# Shaping a nanobody against a DUF434 protein

A proline in a loop near the C-terminus stands out in this site on the target, a DUF434 domain-containing protein from Eubacteriaceae. The binder, a nanobody of 118 residues, surrounds it with both framework and complementarity-determining regions (CDRs).

Target sequence: MANAKRGFVPEDRRNFSSSALPVLQAASSDVCHLLNRGYSLSPTLTFVANHYQLSVRQRLAIMRSVCSTEQREQRTRKIVDPAALKGQTVWIDGFNQIITLEVMACRSPLFLGMDGAVRDLAALRGTYRLIPETAWAVRSLLRFLKSVDVGAAVILLDAPVSNSGRLRQAIFEANAAFGLDLAVPLIRGVDAELSGHNLVMTADSAVLDRCAGWINFTGSLAQQQPYPLIQVWQ

Starting nanobody: QVQLVEYGGGSVQAGGYLRLSCVASGSTSSIAATGWYRQAPGKERELVASISNVDYEMYADSVKGRFTISRDNAKNTVYLQMNSLKPEDTAVYYCAARVKGSYTSLYWGQGTQVTVSS

Structure prediction before any mutation:
Amino acid sequence: MANAKRGFVPEDRRNFSSSALPVLQAASSDVCHLLNRGYSLSPTLTFVANHYQLSVRQRLAIMRSVCSTEQREQRTRKIVDPAALKGQTVWIDGFNQIITLEVMACRSPLFLGMDGAVRDLAALRGTYRLIPETAWAVRSLLRFLKSVDVGAAVILLDAPVSNSGRLRQAIFEANAAFGLDLAVPLIRGVDAELSGHNLVMTADSAVLDRCAGWINFTGSLAQQQPYPLIQVWQ
Amino acid sequence: QVQLVEYGGGSVQAGGYLRLSCVASGSTSSIAATGWYRQAPGKERELVASISNVDYEMYADSVKGRFTISRDNAKNTVYLQMNSLKPEDTAVYYCAARVKGSYTSLYWGQGTQVTVSS
Repeated sequence: MANAKRGFVPEDRRNFSSSALPVLQAASSDVCHLLNRGYSLSPTLTFVANHYQLSVRQRLAIMRSVCSTEQREQRTRKIVDPAALKGQTVWIDGFNQIITLEVMACRSPLFLGMDGAVRDLAALRGTYRLIPETAWAVRSLLRFLKSVDVGAAVILLDAPVSNSGRLRQAIFEANAAFGLDLAVPLIRGVDAELSGHNLVMTADSAVLDRCAGWINFTGSLAQQQPYPLIQVWQ
Repeated sequence: QVQLVEYGGGSVQAGGYLRLSCVASGSTSSIAATGWYRQAPGKERELVASISNVDYEMYADSVKGRFTISRDNAKNTVYLQMNSLKPEDTAVYYCAARVKGSYTSLYWGQGTQVTVSS
């Protein structure tokens, strides 16, 4: 009877309640300050999260939301207007984008990053399964690509992830309604492949720091949904 | 500023239909998306359907195939056509809107009661 919602655990009601937000914003401010002074994220977040006694989920939300001021500026400068995709090839971080859209369709917590990207806490570490919301997520991605008249789309899927082949098949089946020039390669090293391109769809922070240009698709689509995002920073 | 007013609530028998209207006023050109939430007694408010300013639609699984959301830009109105109504659809229905550039909050209507008797 009870369905697990992608990107949600029951503790998130308390983890991201209105009463929890001030502590999260204080912790995020501390993390951002230390990042701006050259500290690396992982040890900084461990130190700050222990100080504020943050839960694992709260720590993950800060990790996925906070960057240095320099990173914010650099990532923002590289955002590409979707209209520029007309006739071009776009390179898509398949699981990253599709999972965030599934979380959106589940109405699970979504987080606004300092860089404007929208991220989730699904944390599926190679254990992906298709869910009923996958159909909407895939259709929403393909509808976007059609609406901007993209020349071709390359949706990269990490081959080691469970059910990557089933997701590939679902994408091809959905494309029958859109007729896009579409490839869905299963590869290793998706992040490395994406980092070499100038028209990338991802919210992965490491790729955003290395790529030449990116499309903030999850941010754009979140504006088209009437439910609130969580902002753990200020 | 955006203001939302719901119309069309009422009582119907199971299997019946209703059409809700959400009329927006104020800075309506700033609306990016409109949705219908519902809240049954003792339950949390849930999003049941939404439509964006570029006609992206989304439906909760519990209403898919029975409810249809639509938009009339000339009237600044969003409709929810509710068919094949069930007693479990009984709730207060709220219109909510996201305005452009706002990520963490929504504008809300006052709500309209829908009651479906068996």

Numbering runs sequentially along each chain and follows no antibody scheme. All structures here are modeled, so every effect on binding is a prediction and not a measurement.

The proline, target Pro226, initially meets binder Ala33, Tyr37, Leu47, Ser50 and Leu106. CDR3 runs along target residues 222 to 229, while CDR2 reaches the target helix bearing Trp136, Ser140 and Arg143. Each design below edits the binder, starting from the best design so far.

## CDR2 and the loops around target Gln223

What happens when Val54 changes to Asp in CDR2?

The edit is predicted to diminish binding. Valine rests against target Gln224 and has a backbone hydrogen bond with target Arg143, whereas aspartate only grazes the arginine despite their opposite charges. Binder Tyr56 gains contact with target Trp136, but other CDR2 hydrogen bonds disappear, as does the salt bridge from binder Glu44 to target Arg13. Val54 stays.

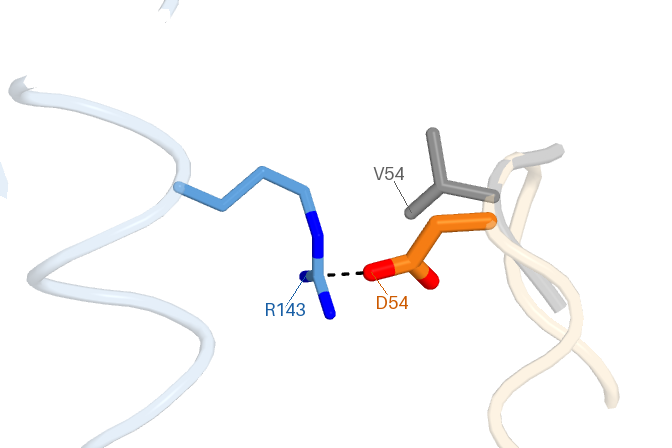
Val54 to Asp near target Arg143, with the old binder laid onto the new pose, the old side chain gray, the new one orange and the target blue. The close-ups each come from a single predicted structure, whose polar contacts are dashed; the text follows the consensus of the predictions, so the two can differ.

What comes of pairing Gly35 to Leu in CDR1 with Tyr56 to Leu in CDR2?

Predicted affinity falls sharply, and the model finds no reliable placement for the binder. Gly35 lies just within reach of target Pro226, where a leucine might cause crowding. Tyr56 leans on target Ser140, Arg143, Leu221 and Gln224 and hydrogen-bonds to the backbone of target Ser140 and Phe144. This design alone cannot separate the edits, and it is set aside.

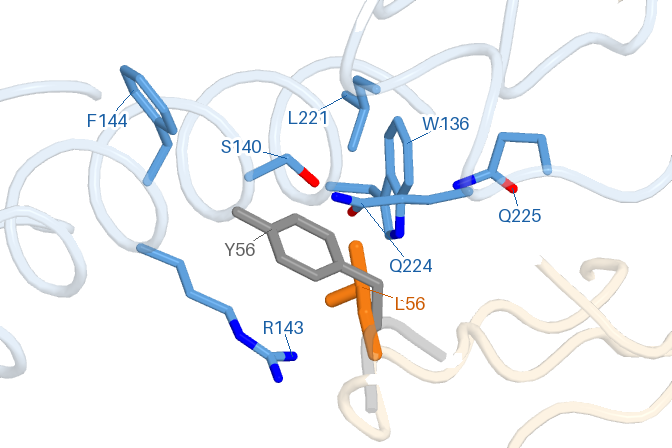
Tyr56 to Leu, laid onto the earlier pose, among target Ser140, Arg143, Phe144 and Leu221.

And if Tyr56 to Leu comes with Ser102 to Lys in CDR3?

This pair is predicted to boost binding greatly, and both edits carry forward. Leu56 touches target Arg143 and Gln224 without the tyrosine's hydrogen bonds, and Lys102 gives up the serine's backbone hydrogen bond with target Gln223. These sparser contacts do not explain the gain, and neither edit can claim it alone. Leucine is evidently acceptable at 56, which casts suspicion on Leu35 in the previous design.

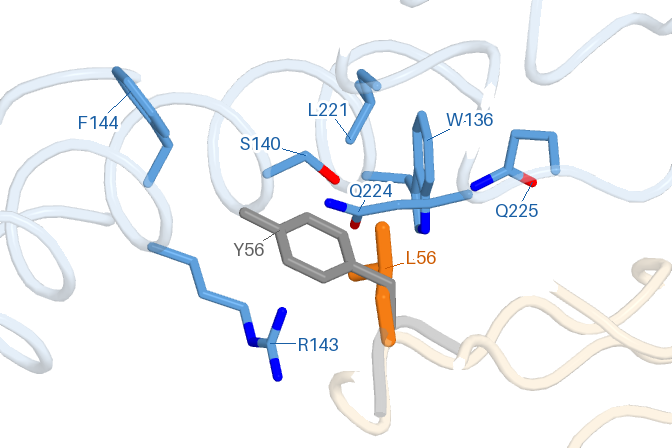
Tyr56 to Leu beside target Trp136, Arg143, Leu221 and Gln224.

How does CDR3 respond to Gly101 to Ala?

By the model, the nanobody is less likely to bind. Glycine has a backbone hydrogen bond with target Gln223, which alanine hardly reaches. The loop may need glycine's conformational freedom to make that approach, and Gly101 is retained.

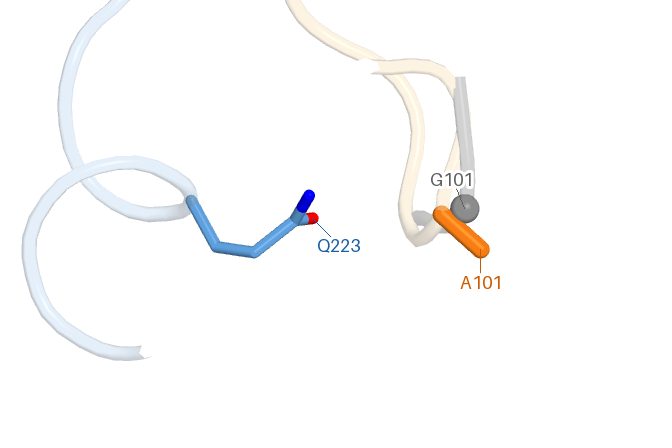
Gly101 to Ala next to target Gln223.

What follows from Ser52 to Tyr in CDR2 together with Arg98 to His in CDR3?

The combination is predicted to be strongly deleterious and is dropped. No dependable complex emerges. Ser52 sits against target Gln224, while Arg98 lies along target Gln223 and hydrogen-bonds to the backbone of target Ala222, Gln225 and Tyr227. Histidine is probably too short to span those groups, and tyrosine may be too bulky at 52, so either edit could be responsible.

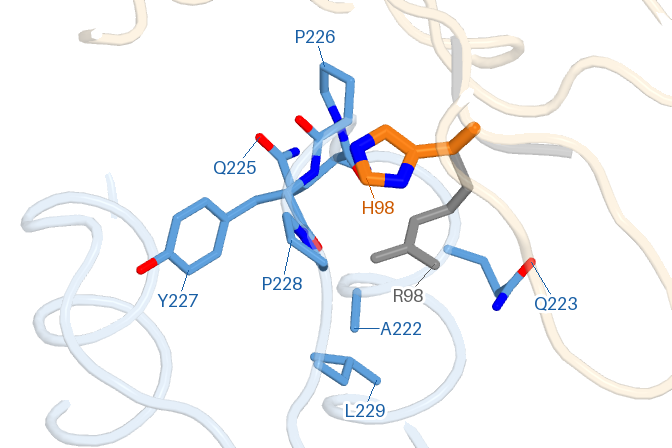
Arg98 to His, laid onto the earlier pose, facing target Ala222, Gln223, Gln225 and Tyr227.

What do Val54 to Thr and Leu56 to Trp do in CDR2?

They are predicted to diminish binding substantially. Thr54 hydrogen-bonds to target Gln224 in place of valine's backbone bond with target Arg143, and Trp56 spreads over target Ser140, Arg143, Phe144 and Leu221. Although nearby residues also gain contacts, backbone hydrogen bonds vanish between binder Glu57 and target Trp136 and between binder Gly101 and target Gln223. The pair may shift how the nanobody sits, and neither edit is kept.

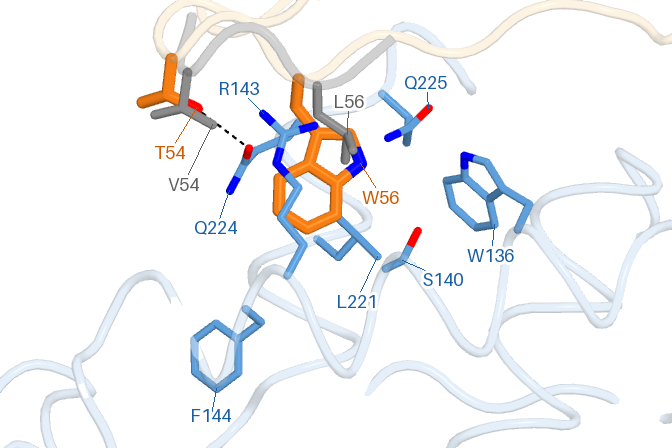
Val54 to Thr and Leu56 to Trp with target Ser140, Arg143, Phe144, Leu221 and Gln224.

## The loop carrying target Pro226

What is the effect of Lys100 to Gln in CDR3?

It is predicted to be neutral. Both side chains merely brush target Gln223, so the charge at this peripheral position seems to matter little. The best design so far keeps its lysine.

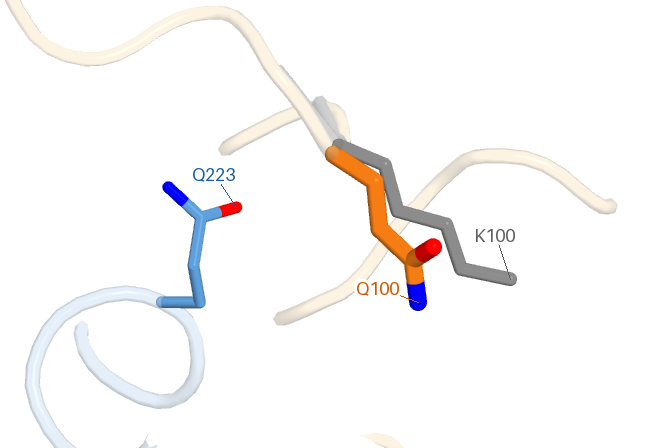
Lys100 to Gln near target Gln223.

How does Ser50 to Thr fare in CDR2?

Predicted affinity falls steeply, so serine remains. Both residues contact target Pro226, but with threonine present, binder Leu47 no longer rests on that proline. The fit around the ring may be so close that one extra methyl group disturbs it.

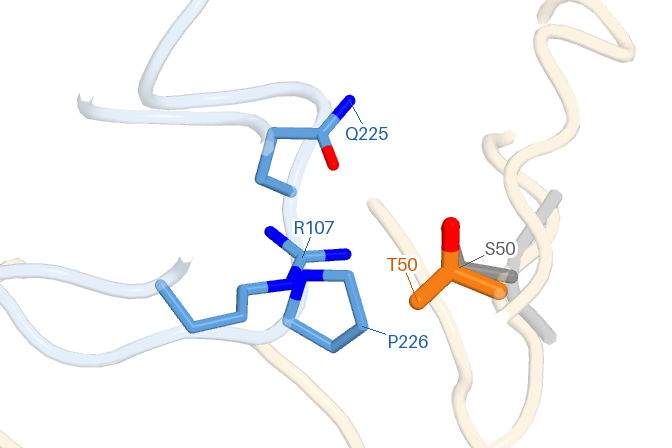
Ser50 to Thr beside target Arg107, Gln225 and Pro226.

What if the only edit is Arg98 to Leu?

The model makes this design far less likely to bind and cannot place it with confidence. Leucine's side chain has no hydrogen-bond donors to offer the backbone of target Ala222, Gln225 and Tyr227. Because the edit stands alone, it points directly to the importance of Arg98, which stays.

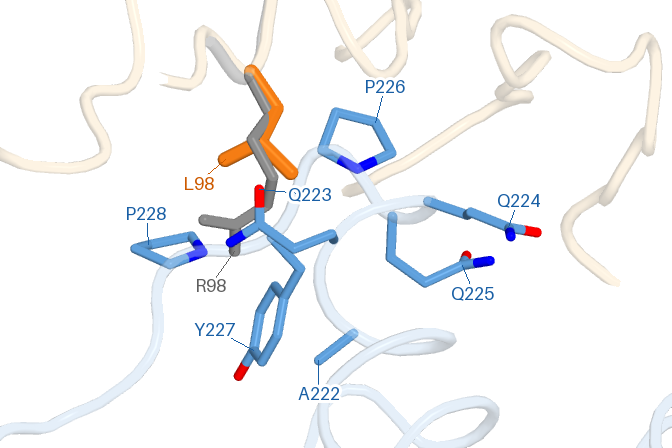
Arg98 to Leu, laid onto the earlier pose, along target Ala222 through Pro228.

Where does Arg98 to Tyr lead when combined with Lys100 to His?

The pair is predicted to be highly deleterious, leaving no trustworthy bound structure, and is discarded. Tyrosine's hydroxyl on a rigid ring is unlikely to reproduce arginine's bonds to the target backbone. Lys100 scarcely meets target Gln223 and can give way to glutamine, so position 98 is the likelier cause, though histidine may contribute.

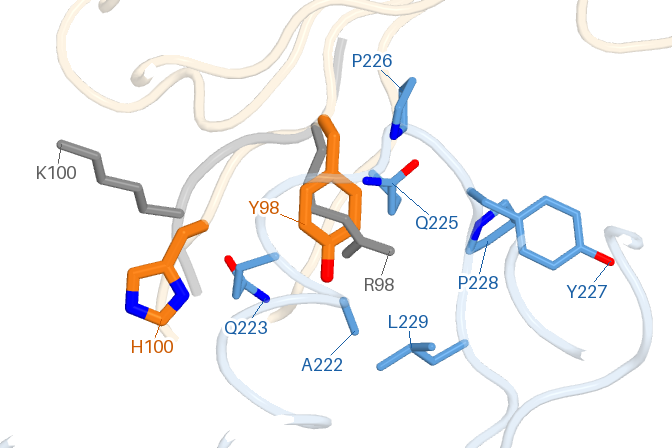
Arg98 to Tyr and Lys100 to His, laid onto the earlier pose, near target Ala222, Gln223, Gln225 and Tyr227.

## The surface around target Trp136 and the adjoining loop

What does Met58 to Leu do in CDR2?

Predicted affinity rises, making this the best design so far. Leucine touches the same target residues as methionine, Ala105, Arg107 and Trp136, and binder Ser50 gains a hydrogen bond to target Gln225. The branched, less flexible side chain may seat CDR2 more snugly while preserving the nonpolar contact.

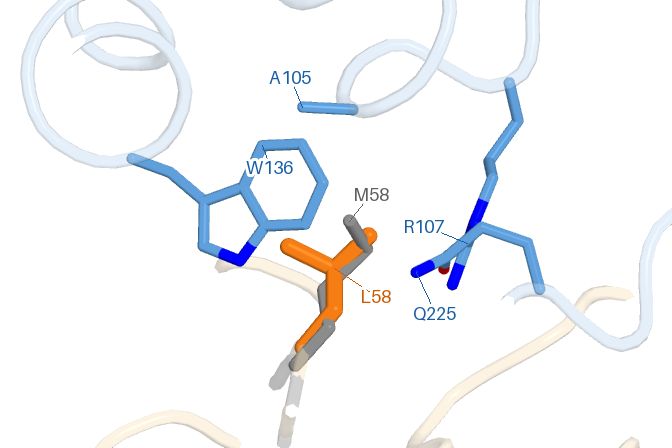
Met58 to Leu among target Ala105, Arg107, Trp136 and Gln225.

How does the neighboring patch take Leu56 to Arg?

This edit is predicted to diminish binding severely, and the binder's position becomes uncertain. In the best design so far, Leu56 nestles against target Trp136, Arg143 and Leu221. Arginine would bring a positive charge close to nonpolar side chains and another arginine, a plausible source of the loss. Leucine is kept.

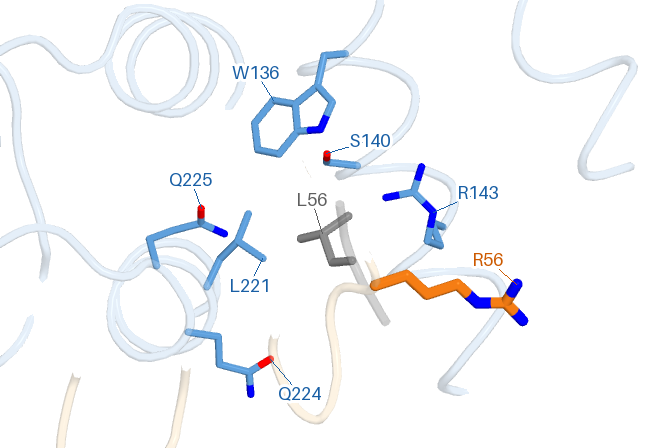
Leu56 to Arg with target Trp136, Ser140, Arg143 and Leu221.

What happens in CDR3 with Arg98 to Met?

The nanobody is much less likely to bind, by the model, which settles on no convincing complex. Methionine is long and flexible like arginine but lacks the guanidinium group that donates hydrogen bonds to the target loop. A long chain alone appears insufficient, and the edit is dropped.

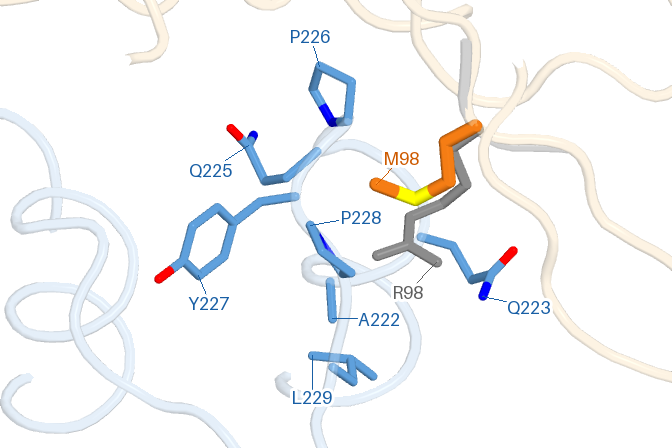
Arg98 to Met, laid onto the earlier pose, opposite target Ala222, Gln225 and Tyr227.

What results from Leu58 to Met alongside Arg98 to Asn?

Predicted affinity falls a long way, and neither edit is adopted. Asn98 hydrogen-bonds to the backbone of target Gln223 and Gln225 and touches target Pro226, but misses arginine's bonds to target Ala222 and Tyr227. Met58 keeps leucine's partners, while binder Ser50 loses its bond to target Gln225 and binder Leu56 parts from target Leu221. Undoing the earlier gain at 58 probably adds to the cost of a shorter donor at 98.

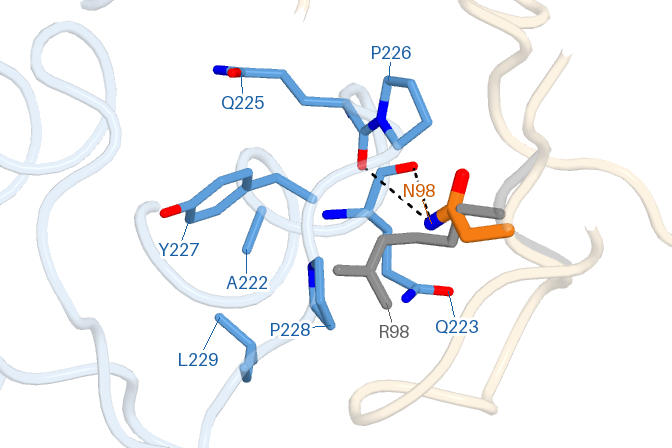
Arg98 to Asn against target Ala222, Gln223, Gln225, Pro226 and Tyr227.

How do Ala32 to Asn in CDR1 and Leu56 to Gln in CDR2 play out?

Together they are predicted to be deleterious and are left behind. Asn32 forms a hydrogen bond to the backbone of target Gln223, which alanine only skims. Gln56 keeps contact with target Trp136 and Arg143 and bonds to target Ser140, but loses target Leu221, and the bond from binder Ser50 to target Gln225 also goes. The new polar contacts may not repay the cost of stripping water from the amides.

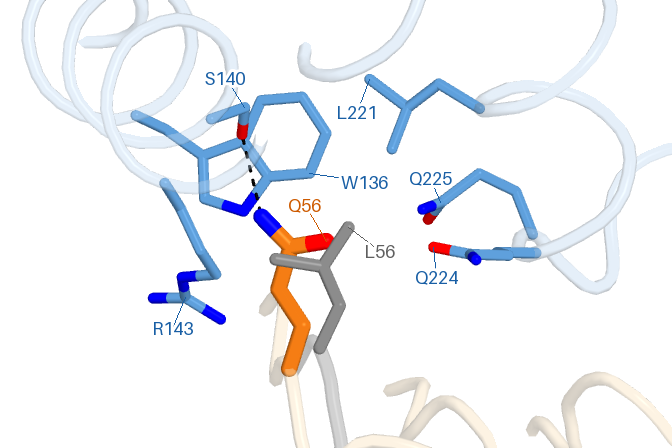
Leu56 to Gln near target Trp136, Ser140, Arg143 and Leu221.

What about Leu58 to Met with Ser105 to Ala in CDR3?

This design is predicted to diminish binding and is not kept. Serine and alanine at 105 both make only marginal contact with target Pro228. Methionine covers the same patch as leucine, but the links from binder Ser50 to target Gln225 and from binder Leu56 to target Leu221 are again lost. Given the earlier single edit at 58, methionine is the likelier cause.

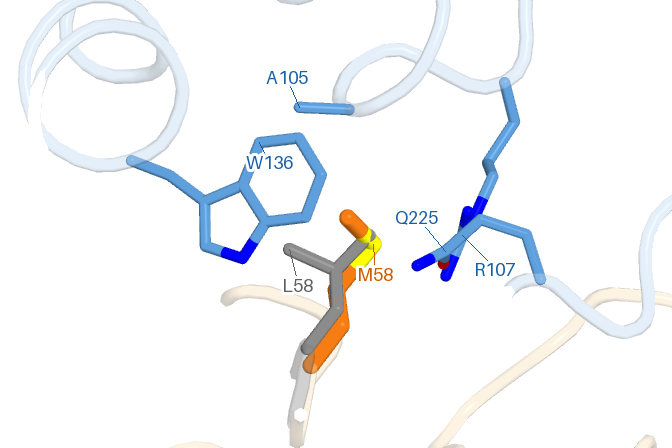
Leu58 to Met beside target Ala105, Arg107, Trp136 and Gln225.

How does the interface respond to Arg98 to Thr?

The edit is predicted to be strongly deleterious, with no reliable binding geometry. Threonine can donate a hydrogen bond, but is presumably far too short to bridge the backbone of target Ala222, Gln225 and Tyr227 as arginine does. Arg98 remains.

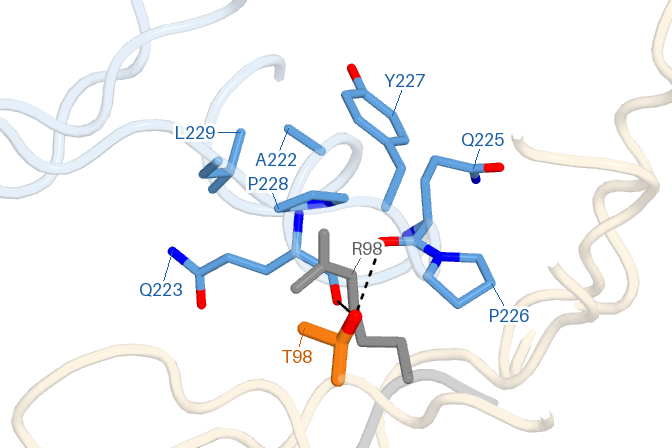
Arg98 to Thr, laid onto the earlier pose, facing target Ala222, Gln225 and Tyr227.

## The whole interface

The best design overall carries Tyr56 to Leu, Met58 to Leu and Ser102 to Lys, and is predicted to bind far better than the starting nanobody.

Its sequence: QVQLVEYGGGSVQAGGYLRLSCVASGSTSSIAATGWYRQAPGKERELVASISNVDLELYADSVKGRFTISRDNAKNTVYLQMNSLKPEDTAVYYCAARVKGKYTSLYWGQGTQVTVSS

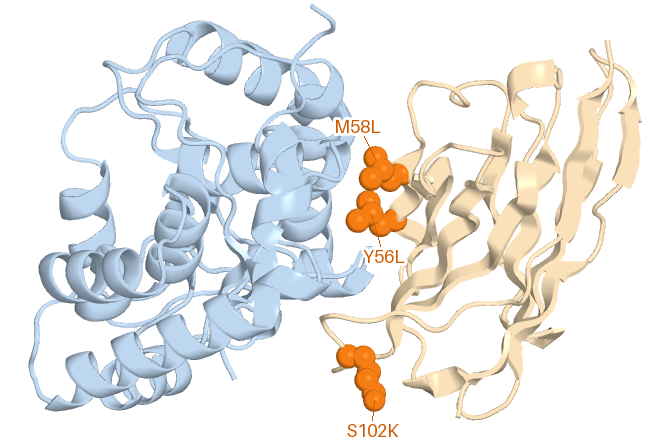
The final complex, with the target pale blue, the binder pale orange and the side chains changed from the start as orange spheres.

What does this target want from a binder?

The predictions favor a long hydrogen-bond donor aimed at the backbone of target Ala222, Gln225 and Tyr227. Binder Arg98 fills that role, and every design that replaces it fares far worse. Around target Pro226, they favor a small serine at binder position 50, and probably glycine at 35. Binder Ala33, Tyr37, Leu47 and Leu106 complete that enclosure, and binder Tyr103 pairs backbones with target Leu229, although no edit tests these residues.

On the surface around target Trp136, the predictions favor medium-sized nonpolar side chains, with leucine at binder positions 56 and 58. They also prefer binder Val54 to aspartate and Gly101 to alanine, in each case preserving a backbone hydrogen bond, while position 100 accepts lysine or glutamine.

They argue against added bulk beside the proline and a positive charge at binder position 56, and less directly against tryptophan or glutamine there. Extra hydrogen bonds bring no predicted benefit in the designs that sacrifice established contacts to make them.